# Substitutions in a minibinder against the bacterial protein PAI 1

A tryptophan on a β-strand is the landmark of this site on PAI 1, the bacterial protease synthase and sporulation negative regulatory protein. A 75-residue minibinder with four helices is modelled against it. All structures and outcomes here are computed predictions, and none has been tested experimentally.

Target sequence: MNITFRQCVSDDIYTLQNFSYRTFNETYINMNTSSNMKAYLEEAFDVNKLRGELADSNSLFYFLYADGELAGYLKLNESAAQTDINDLQSIEIERIYIANEFQGKGLGGVLINKAIDIAKMRKKSYLWLGVWEKNDKAILFYKKNGFEEIGTHSFFMGDEEQTDLIMRKIL

Starting binder sequence: DERLSREEALYELFRRLFRAIFGDSPDFDRFFDSLDADTARAFIRELKKTPKGRRLLEEFYRQLDRLFKFNPDDD

Here is the predicted structure of the unmutated complex.
Amino acid sequence: MNITFRQCVSDDIYTLQNFSYRTFNETYINMNTSSNMKAYLEEAFDVNKLRGELADSNSLFYFLYADGELAGYLKLNESAAQTDINDLQSIEIERIYIANEFQGKGLGGVLINKAIDIAKMRKKSYLWLGVWEKNDKAILFYKKNGFEEIGTHSFFMGDEEQTDLIMRKIL
Amino acid sequence: DERLSREEALYELFRRLFRAIFGDSPDFDRFFDSLDADTARAFIRELKKTPKGRRLLEEFYRQLDRLFKFNPDDD
């Protein structure tokens, strides 16, 4: 299987919109989710947010191609684009997605290795990510890839607290 | 097991967004039961009109990414 990467540029916005929505939608296709919740999620997807992120020089988007087909994408943040830790010595993995037909082929590890390579090229000391504290499957995947739990971070939506794990891989 | 399903966590995330806008008193279950595509679109449109609503939407999207952070290659 021939693997290639390409950094997204502003002209990629429509491809990125379509692919990001597809991978997001595929995430809940087999959930026992009410029709009301599905309708809300479809309307809440905000392609204008994605356009703003692609225009931000501190946000890095990469496409993954497997045998010439768009198979996944990666969003990395540095500096002020980071969503929790704001450390100049780090890069955040904010999004890592693989299309359903490309899953189970080791491409998650390929995307992690690309993130490591980018962080090293940018002379960063570590990678980090936030993940819902009860997303056990994701947590196990990141542990297998050398990430460790270093703490939690609370976010507030109004007055209510959300708690996520912060995981780090030292380079 | 005491762990919430991702569906339950998603419902709670949406409930938190609603309460952040309308406060402690509104009947979220009644609102949610009446939700459809047109109502959802109108709700999102109203949120985008104010700086507070836009910040709440940004937090909602961030939490969606963390809830659905995916690891398909774990077999």
């Amino acid at each position: 299987m021939n693997i290639t990467f390409r950094q997204c540029v502003s002209d990629d916005i429509y491809t990125l919109q379509n692919f990001s929505y597809r991978t997001f939608n595929e995430t809940y296709i087999n959930m026992n989710t009410s029709s009301n919740m599905k309708a809300y999620l479809e309307e809440a997807f905000d392609v204008n947010k994605l356009r703003g992120e692609l225009a931000d020089s501190n946000s890095l988007f990469y496409f993954l191609y497997a045998d010439g087909e768009l198979a996944g994408y990666l969003k990395l943040n540095e500096s002020a684009a980071q969503t929790d830790i704001n450390d100049l010595q780090s890069i955040e993995i904010e999004r890592i997605y693989i299309a359903n037909e490309f899953q189970g082929k080791g491409l998650g590890g390929v995307l992690i290795n690309k993130a490591i390579d980018i962080a090293k090229m940018r002379k960063k000391s570590y990678l980090w990510l936030g993940v819902w504290e009860k997303n056990d499957k994701a947590i196990l995947f990141y542990k297998k890839n050398g990430f460790e739990e270093i703490g939690t971070h609370s976010f507030f939506m109004g007055d209510e607290e959300q708690t996520d794990l912060i995981m780090r891989k030292i380079l | 097991d005491e762990r919430l399903s991702r569906e339950e966590a998603l419902y709670e995330l949406f409930r938190r967004l609603f309460r952040a806008i309308f406060g402690d008193s509104p009947d979220f279950d009644r609102f949610f039961d009446s939700l459809d595509a047109d109502t959802a679109r109108a709700f999102i449109r109203e949120l985008k009109k104010t700086p507070k609503g836009r910040r709440l939407l940004e937090e909602f999207y961030r939490q969606l990414d963390r809830l659905f952070k995916f690891n398909p290659d774990d077999d």

The tryptophan, target W132, initially meets binder A9 and L67. Below, target residues are labelled as such, and all others belong to the binder. Each variant is made from and compared with the reference, the best design up to that point.

(1) E7A, R16N and E59N remove three charges. In helix 1, E7 touches target M31 and N32, and R16 forms a salt bridge with target E160; in helix 4, E59 rests on target F155. Introducing these substitutions is predicted to lower binding, so the starting design remains the reference. The variant has no reliably modelled placement, which leaves the cause unresolved.

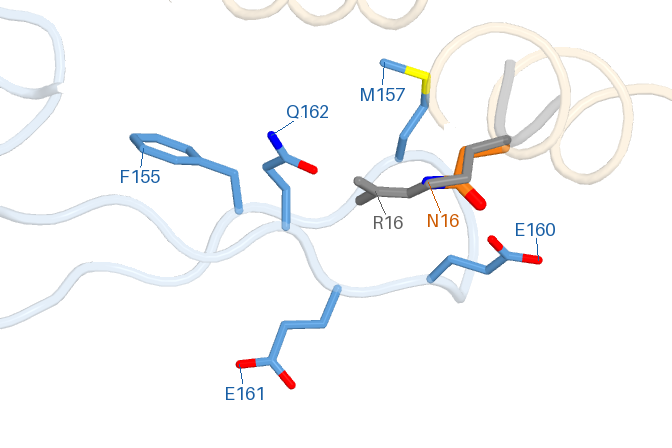
R16N is overlaid on the reference pose near target M157, E160 and Q162, with the old side chain gray, the new one orange and target residues blue. The close-ups each come from a single predicted structure, whose polar contacts are dashed; only those that persist from model to model count as bonds in the text.

(2) F70G, N71S, P72N and D73L rewrite a stretch of the C-terminal loop that only grazes the target. All told, this variant is predicted to bind more strongly, and it becomes the reference. S71 gains a backbone hydrogen bond with target K137, N72 meets target Q103, and L73 settles against target I96, Y97, I98, G108 and F141. Leucine plausibly suits this largely nonpolar patch better than aspartate, although its effect is not isolated.

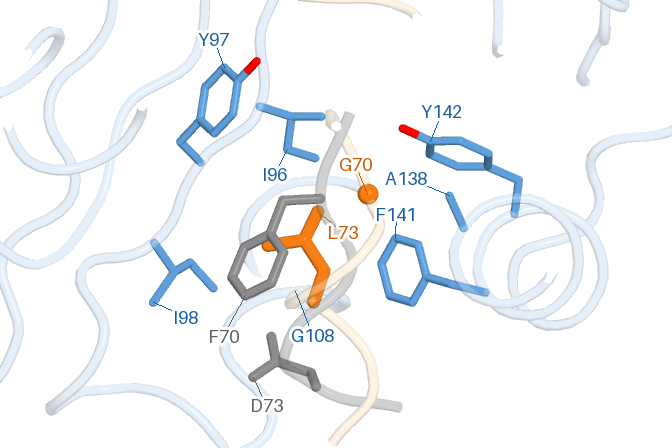
D73L and F70G are shown with target I96, I98, F141 and Y142.

(3) L17V, A37L, K48F and Y61F span three helices. L17 touches target M157, A37 has a backbone hydrogen bond with target N36, K48 pairs with target E43, and Y61 hydrogen-bonds to the backbone of target A44. With these substitutions, the modelled association seems to deteriorate sharply, and they are discarded. No dependable pose emerges, though losing the lysine charge and tyrosine hydroxyl may contribute.

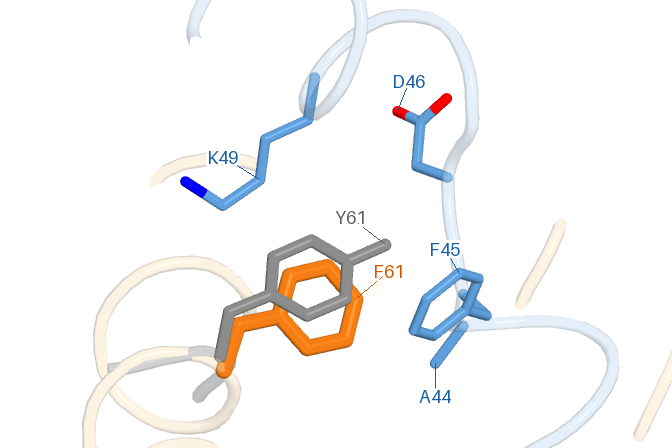
Y61F is overlaid on the reference pose near target A44, D46 and K49.

(4) D36R, E59Y and N72D alter a loop aspartate that brushes target N36, the glutamate on target F155 and the asparagine beside target Q103. Introducing them is expected to lower binding, and the reference stands. The complex is too uncertain for its contacts to explain the decline.

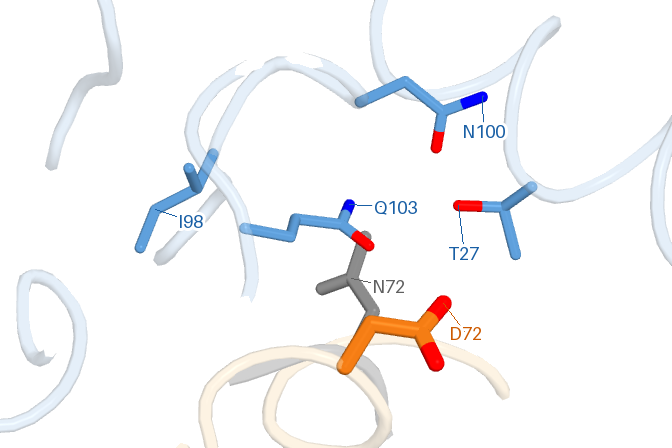
N72D is shown with target I98, N100 and Q103.

(5) R3V, R62F and D75E replace residues that respectively graze target M31, lie against target T83 and touch target G104. All told, the variant is predicted to bind far more weakly and is set aside. Its placement is unresolved. Phenylalanine may suit the polar loop around target T83 poorly, but the other substitutions could also be responsible.

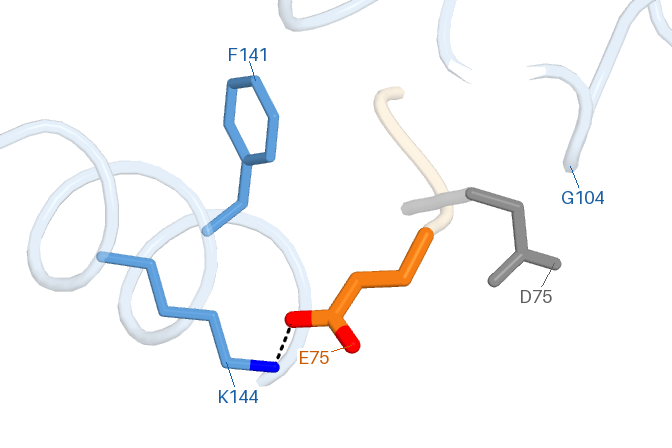
D75E is shown with target G104, F141 and K144.

(6) R16N is combined with K69A and G70Y. R16 engages target M157, E160 and Q162, loop residue K69 hydrogen-bonds to the backbone of target I93, E94 and G130, and G70 makes only glancing contacts. With this set, the computed association seems to deteriorate, so the reference is kept. N16 still touches target M157 and E160, and Y70 meets target A138, but A69 has no stable contact. Losing the lysine ammonium group, a good partner for backbone carbonyls, is a likely cost.

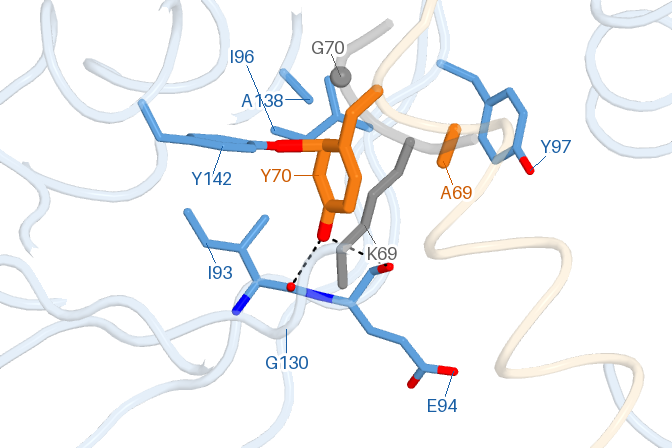
K69A and G70Y are shown with target I93, E94, G130 and A138.

(7) R41D, R66N, K69W and N72Y change four polar residues. R41 in helix 3 pairs with target E42, R66 in helix 4 pairs with target D84 and D164, K69 bonds to the target backbone, and N72 touches target Q103. Introducing these substitutions is predicted to lower binding greatly, and none is retained. No trustworthy pose results; removing three positive charges from acidic and carbonyl partners is a plausible cause.

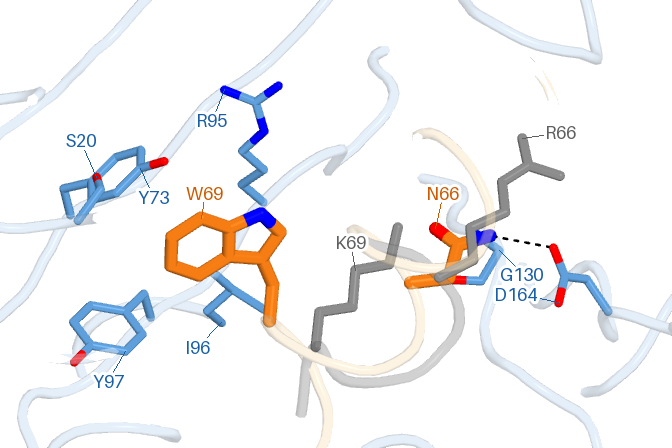
K69W and R66N are shown with target I96, Y97, G130 and D164.

(8) R6K, R19K, L64R and F68W affect helices 1 and 4. R6 touches target M31 and R19 pairs with target E160, while L64 contacts target F24, Y28 and L41, and F68 contacts target T27, Y28 and M31. All told, the variant is expected to bind more weakly and is dropped. It cannot be placed with confidence, but this mostly hydrophobic surface may accommodate a charge or a larger ring poorly.

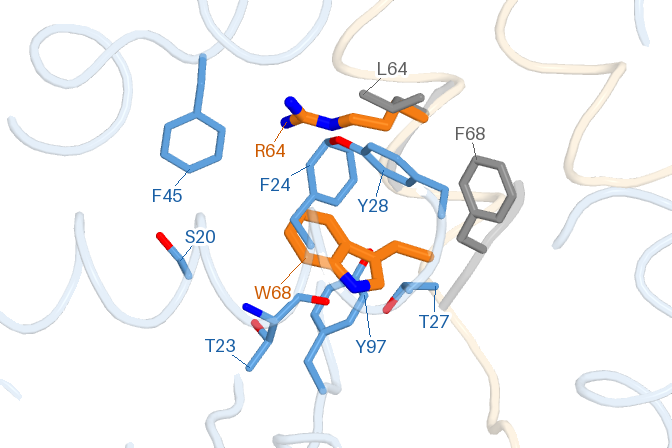
F68W and L64R are overlaid on the reference pose near target F24, T27 and Y28.

(9) R3F, E59W and Q63H add three rings. R3 skims target M31, E59 and Q63 both touch target F155, and Q63 also meets target Q162. With these substitutions, the predicted association seems to hold, and the reference is unchanged. F3 grazes target K134, W59 lies on target M157, and H63 hydrogen-bonds to target Q162 and D164. Losses elsewhere, including F60 against target M157, may offset the new contacts.

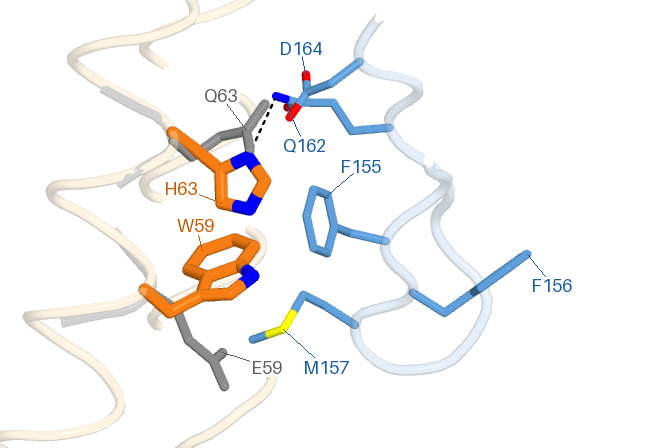
Q63H and E59W are shown with target F155, M157, Q162 and D164.

(10) F18L, E59I and F60Y replace residues lying against target Y40, F155 and M157, respectively. Introducing them is predicted to leave binding about the same, and they are not adopted. L18 loses steady contact, whereas I59 and Y60 keep their partners. Together with variant 9, this suggests that position 59 does not require a negative charge.

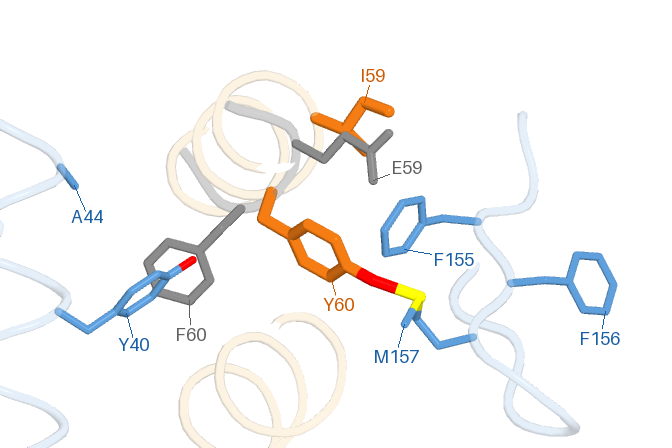
F60Y and E59I are shown with target Y40, F155 and M157.

(11) D36L, A40V and R62L add branched nonpolar side chains. D36 lightly touches target N36, A40 in helix 3 sits against target Y40, and R62 meets target T83. All told, the variant is computed to bind far more weakly and is discarded. No reliable pose is available. Crowding at position 40 is possible, and the loss of R62, shared with variant 5, may also matter.

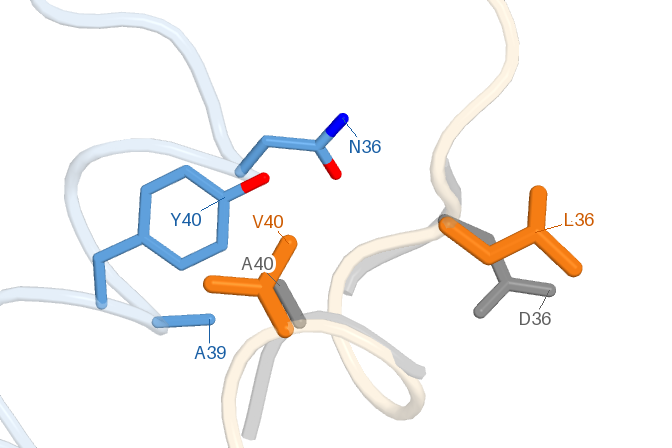
A40V and D36L are overlaid on the reference pose near target N36, A39 and Y40.

(12) E2Q, F14R and R16N all lie in helix 1. E2 contacts target K137, F14 rests on target M37, Y40 and L41, and R16 pairs with target E160. With these substitutions, the modelled association seems to improve greatly, giving a new reference. Q2 only brushes target K134, and N16 touches target M157 and E160. R14 stays against target M37 and Y40 and adds a hydrogen bond to target N36, so arginine may suit this mixed surface through its aliphatic stem and polar tip. Credit cannot be divided, but R16N need not explain the declines in variants 1 and 6.

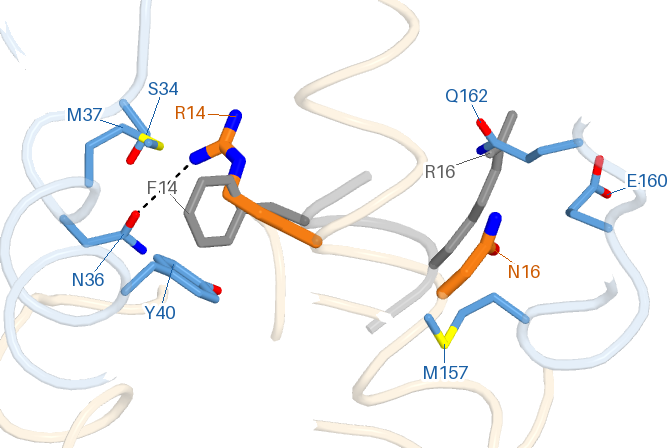
R16N and F14R are shown with target N36, M37, Y40, M157 and E160.

(13) S5L, R6Q and A9K change the face of helix 1 beside target W132. S5 grazes that ring, R6 and A9 lie against it, and R6 also hydrogen-bonds to target N135. Introducing the three is predicted to raise binding, and they are carried forward. All now contact target W132; Q6 loses the hydrogen bond, while K9 gains one to the backbone of target E161. The longer side chains at positions 5 and 9 probably cover the indole more fully.

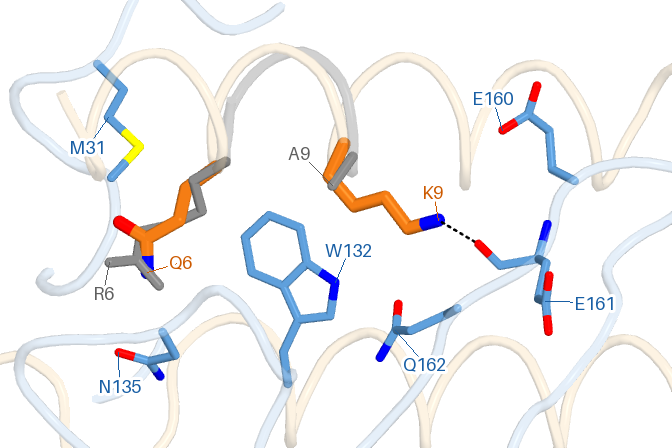
R6Q and A9K are shown with target M31, W132, E161 and Q162.

(14) D1S, I21F and L67V alter two residues without stable target contacts and a helix 4 leucine that touches target W132. All told, the variant is predicted to bind more strongly and becomes the reference. V67 preserves that contact and a backbone hydrogen bond with target N135, while S1 and F21 remain unengaged. These contacts do not explain the gain.

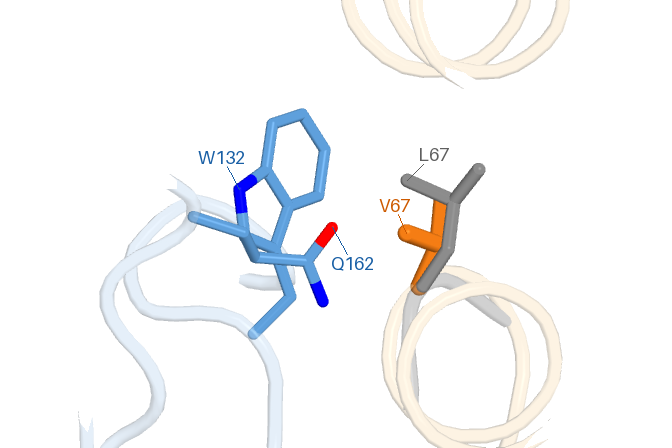
L67V is shown with target W132 and Q162.

(15) R19N, K69W and N72H come together. R19 now has no steady partner, K69 bonds to the backbone of target I93, E94 and G130, and N72 touches target Q103. With this set, the predicted association seems to deteriorate severely, and the reference stays. H72 hydrogen-bonds to the backbone of target I96 and I98. W69 lies among target I93, E94, I96, L129 and Y142 but lacks the three side-chain bonds of lysine, suggesting that added packing cannot replace them.

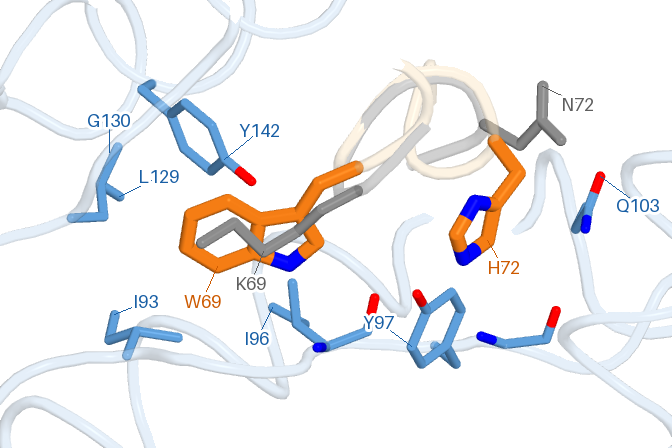
K69W and N72H are shown with target I93, I96, I98, Q103 and Y142.

(16) E7A, L35D and Y61L replace three hydrogen-bonding residues. E7 bonds to the backbone of target N32, L35 has a backbone bond with target N36, and Y61 bonds to the backbone of target Y40. Introducing these substitutions is expected to lower binding, and they are not kept. A7 retains only target M31, D35 skims target S35 and N36, and L61 retains only target A44. The lost bonds may explain the decline, consistent with variants 1 and 3.

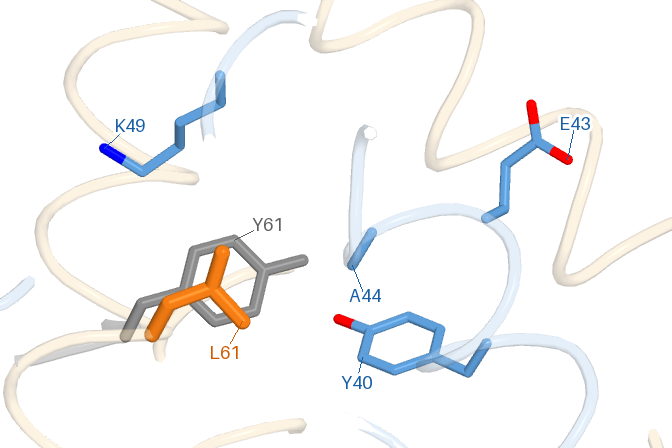
Y61L is shown with target Y40, E43 and A44.

The best design overall is variant 14, which accumulates the substitutions of variants 2, 12, 13 and 14. It is predicted to bind far better than the starting design, with a confidently modelled interface.

Final binder sequence: SQRLLQEEKLYELRRNLFRAFFGDSPDFDRFFDSLDADTARAFIRELKKTPKGRRLLEEFYRQLDRVFKGSNLDD

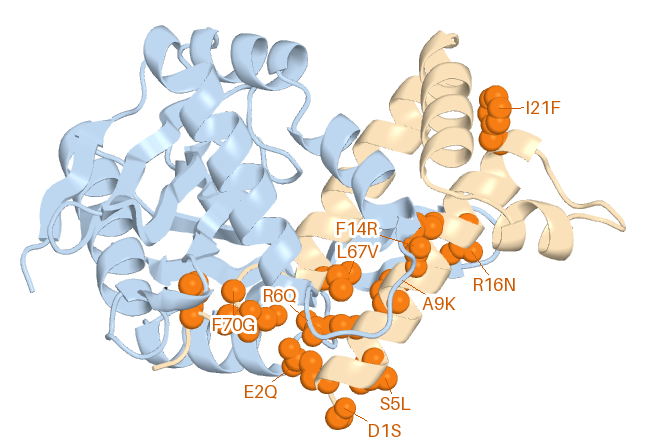
The final complex is shown with the target pale blue, the binder pale orange and side chains that differ from the start as orange spheres.

Because substitutions always come in groups, preferences at single positions remain inferences. The predictions favor aliphatic cover for target W132 from L5, K9 and V67, hydrophobic L64 and F68 near target F24, and L73 against target I96, I98 and F141. They also favor specifically placed positive charges: K69 at the backbone of target I93, E94 and G130, R66 among target D84, E92 and D164, and R41 and K48 beside target E42 and E43. Around target Y40, they favor side chains that both pack and hydrogen-bond, as R14 and Y61 do. Position 59 appears permissive, and position 16 needs no salt bridge. The predictions disfavor combinations that replace E7, Y61, R62, K69 or N72, or that place a charge at position 64.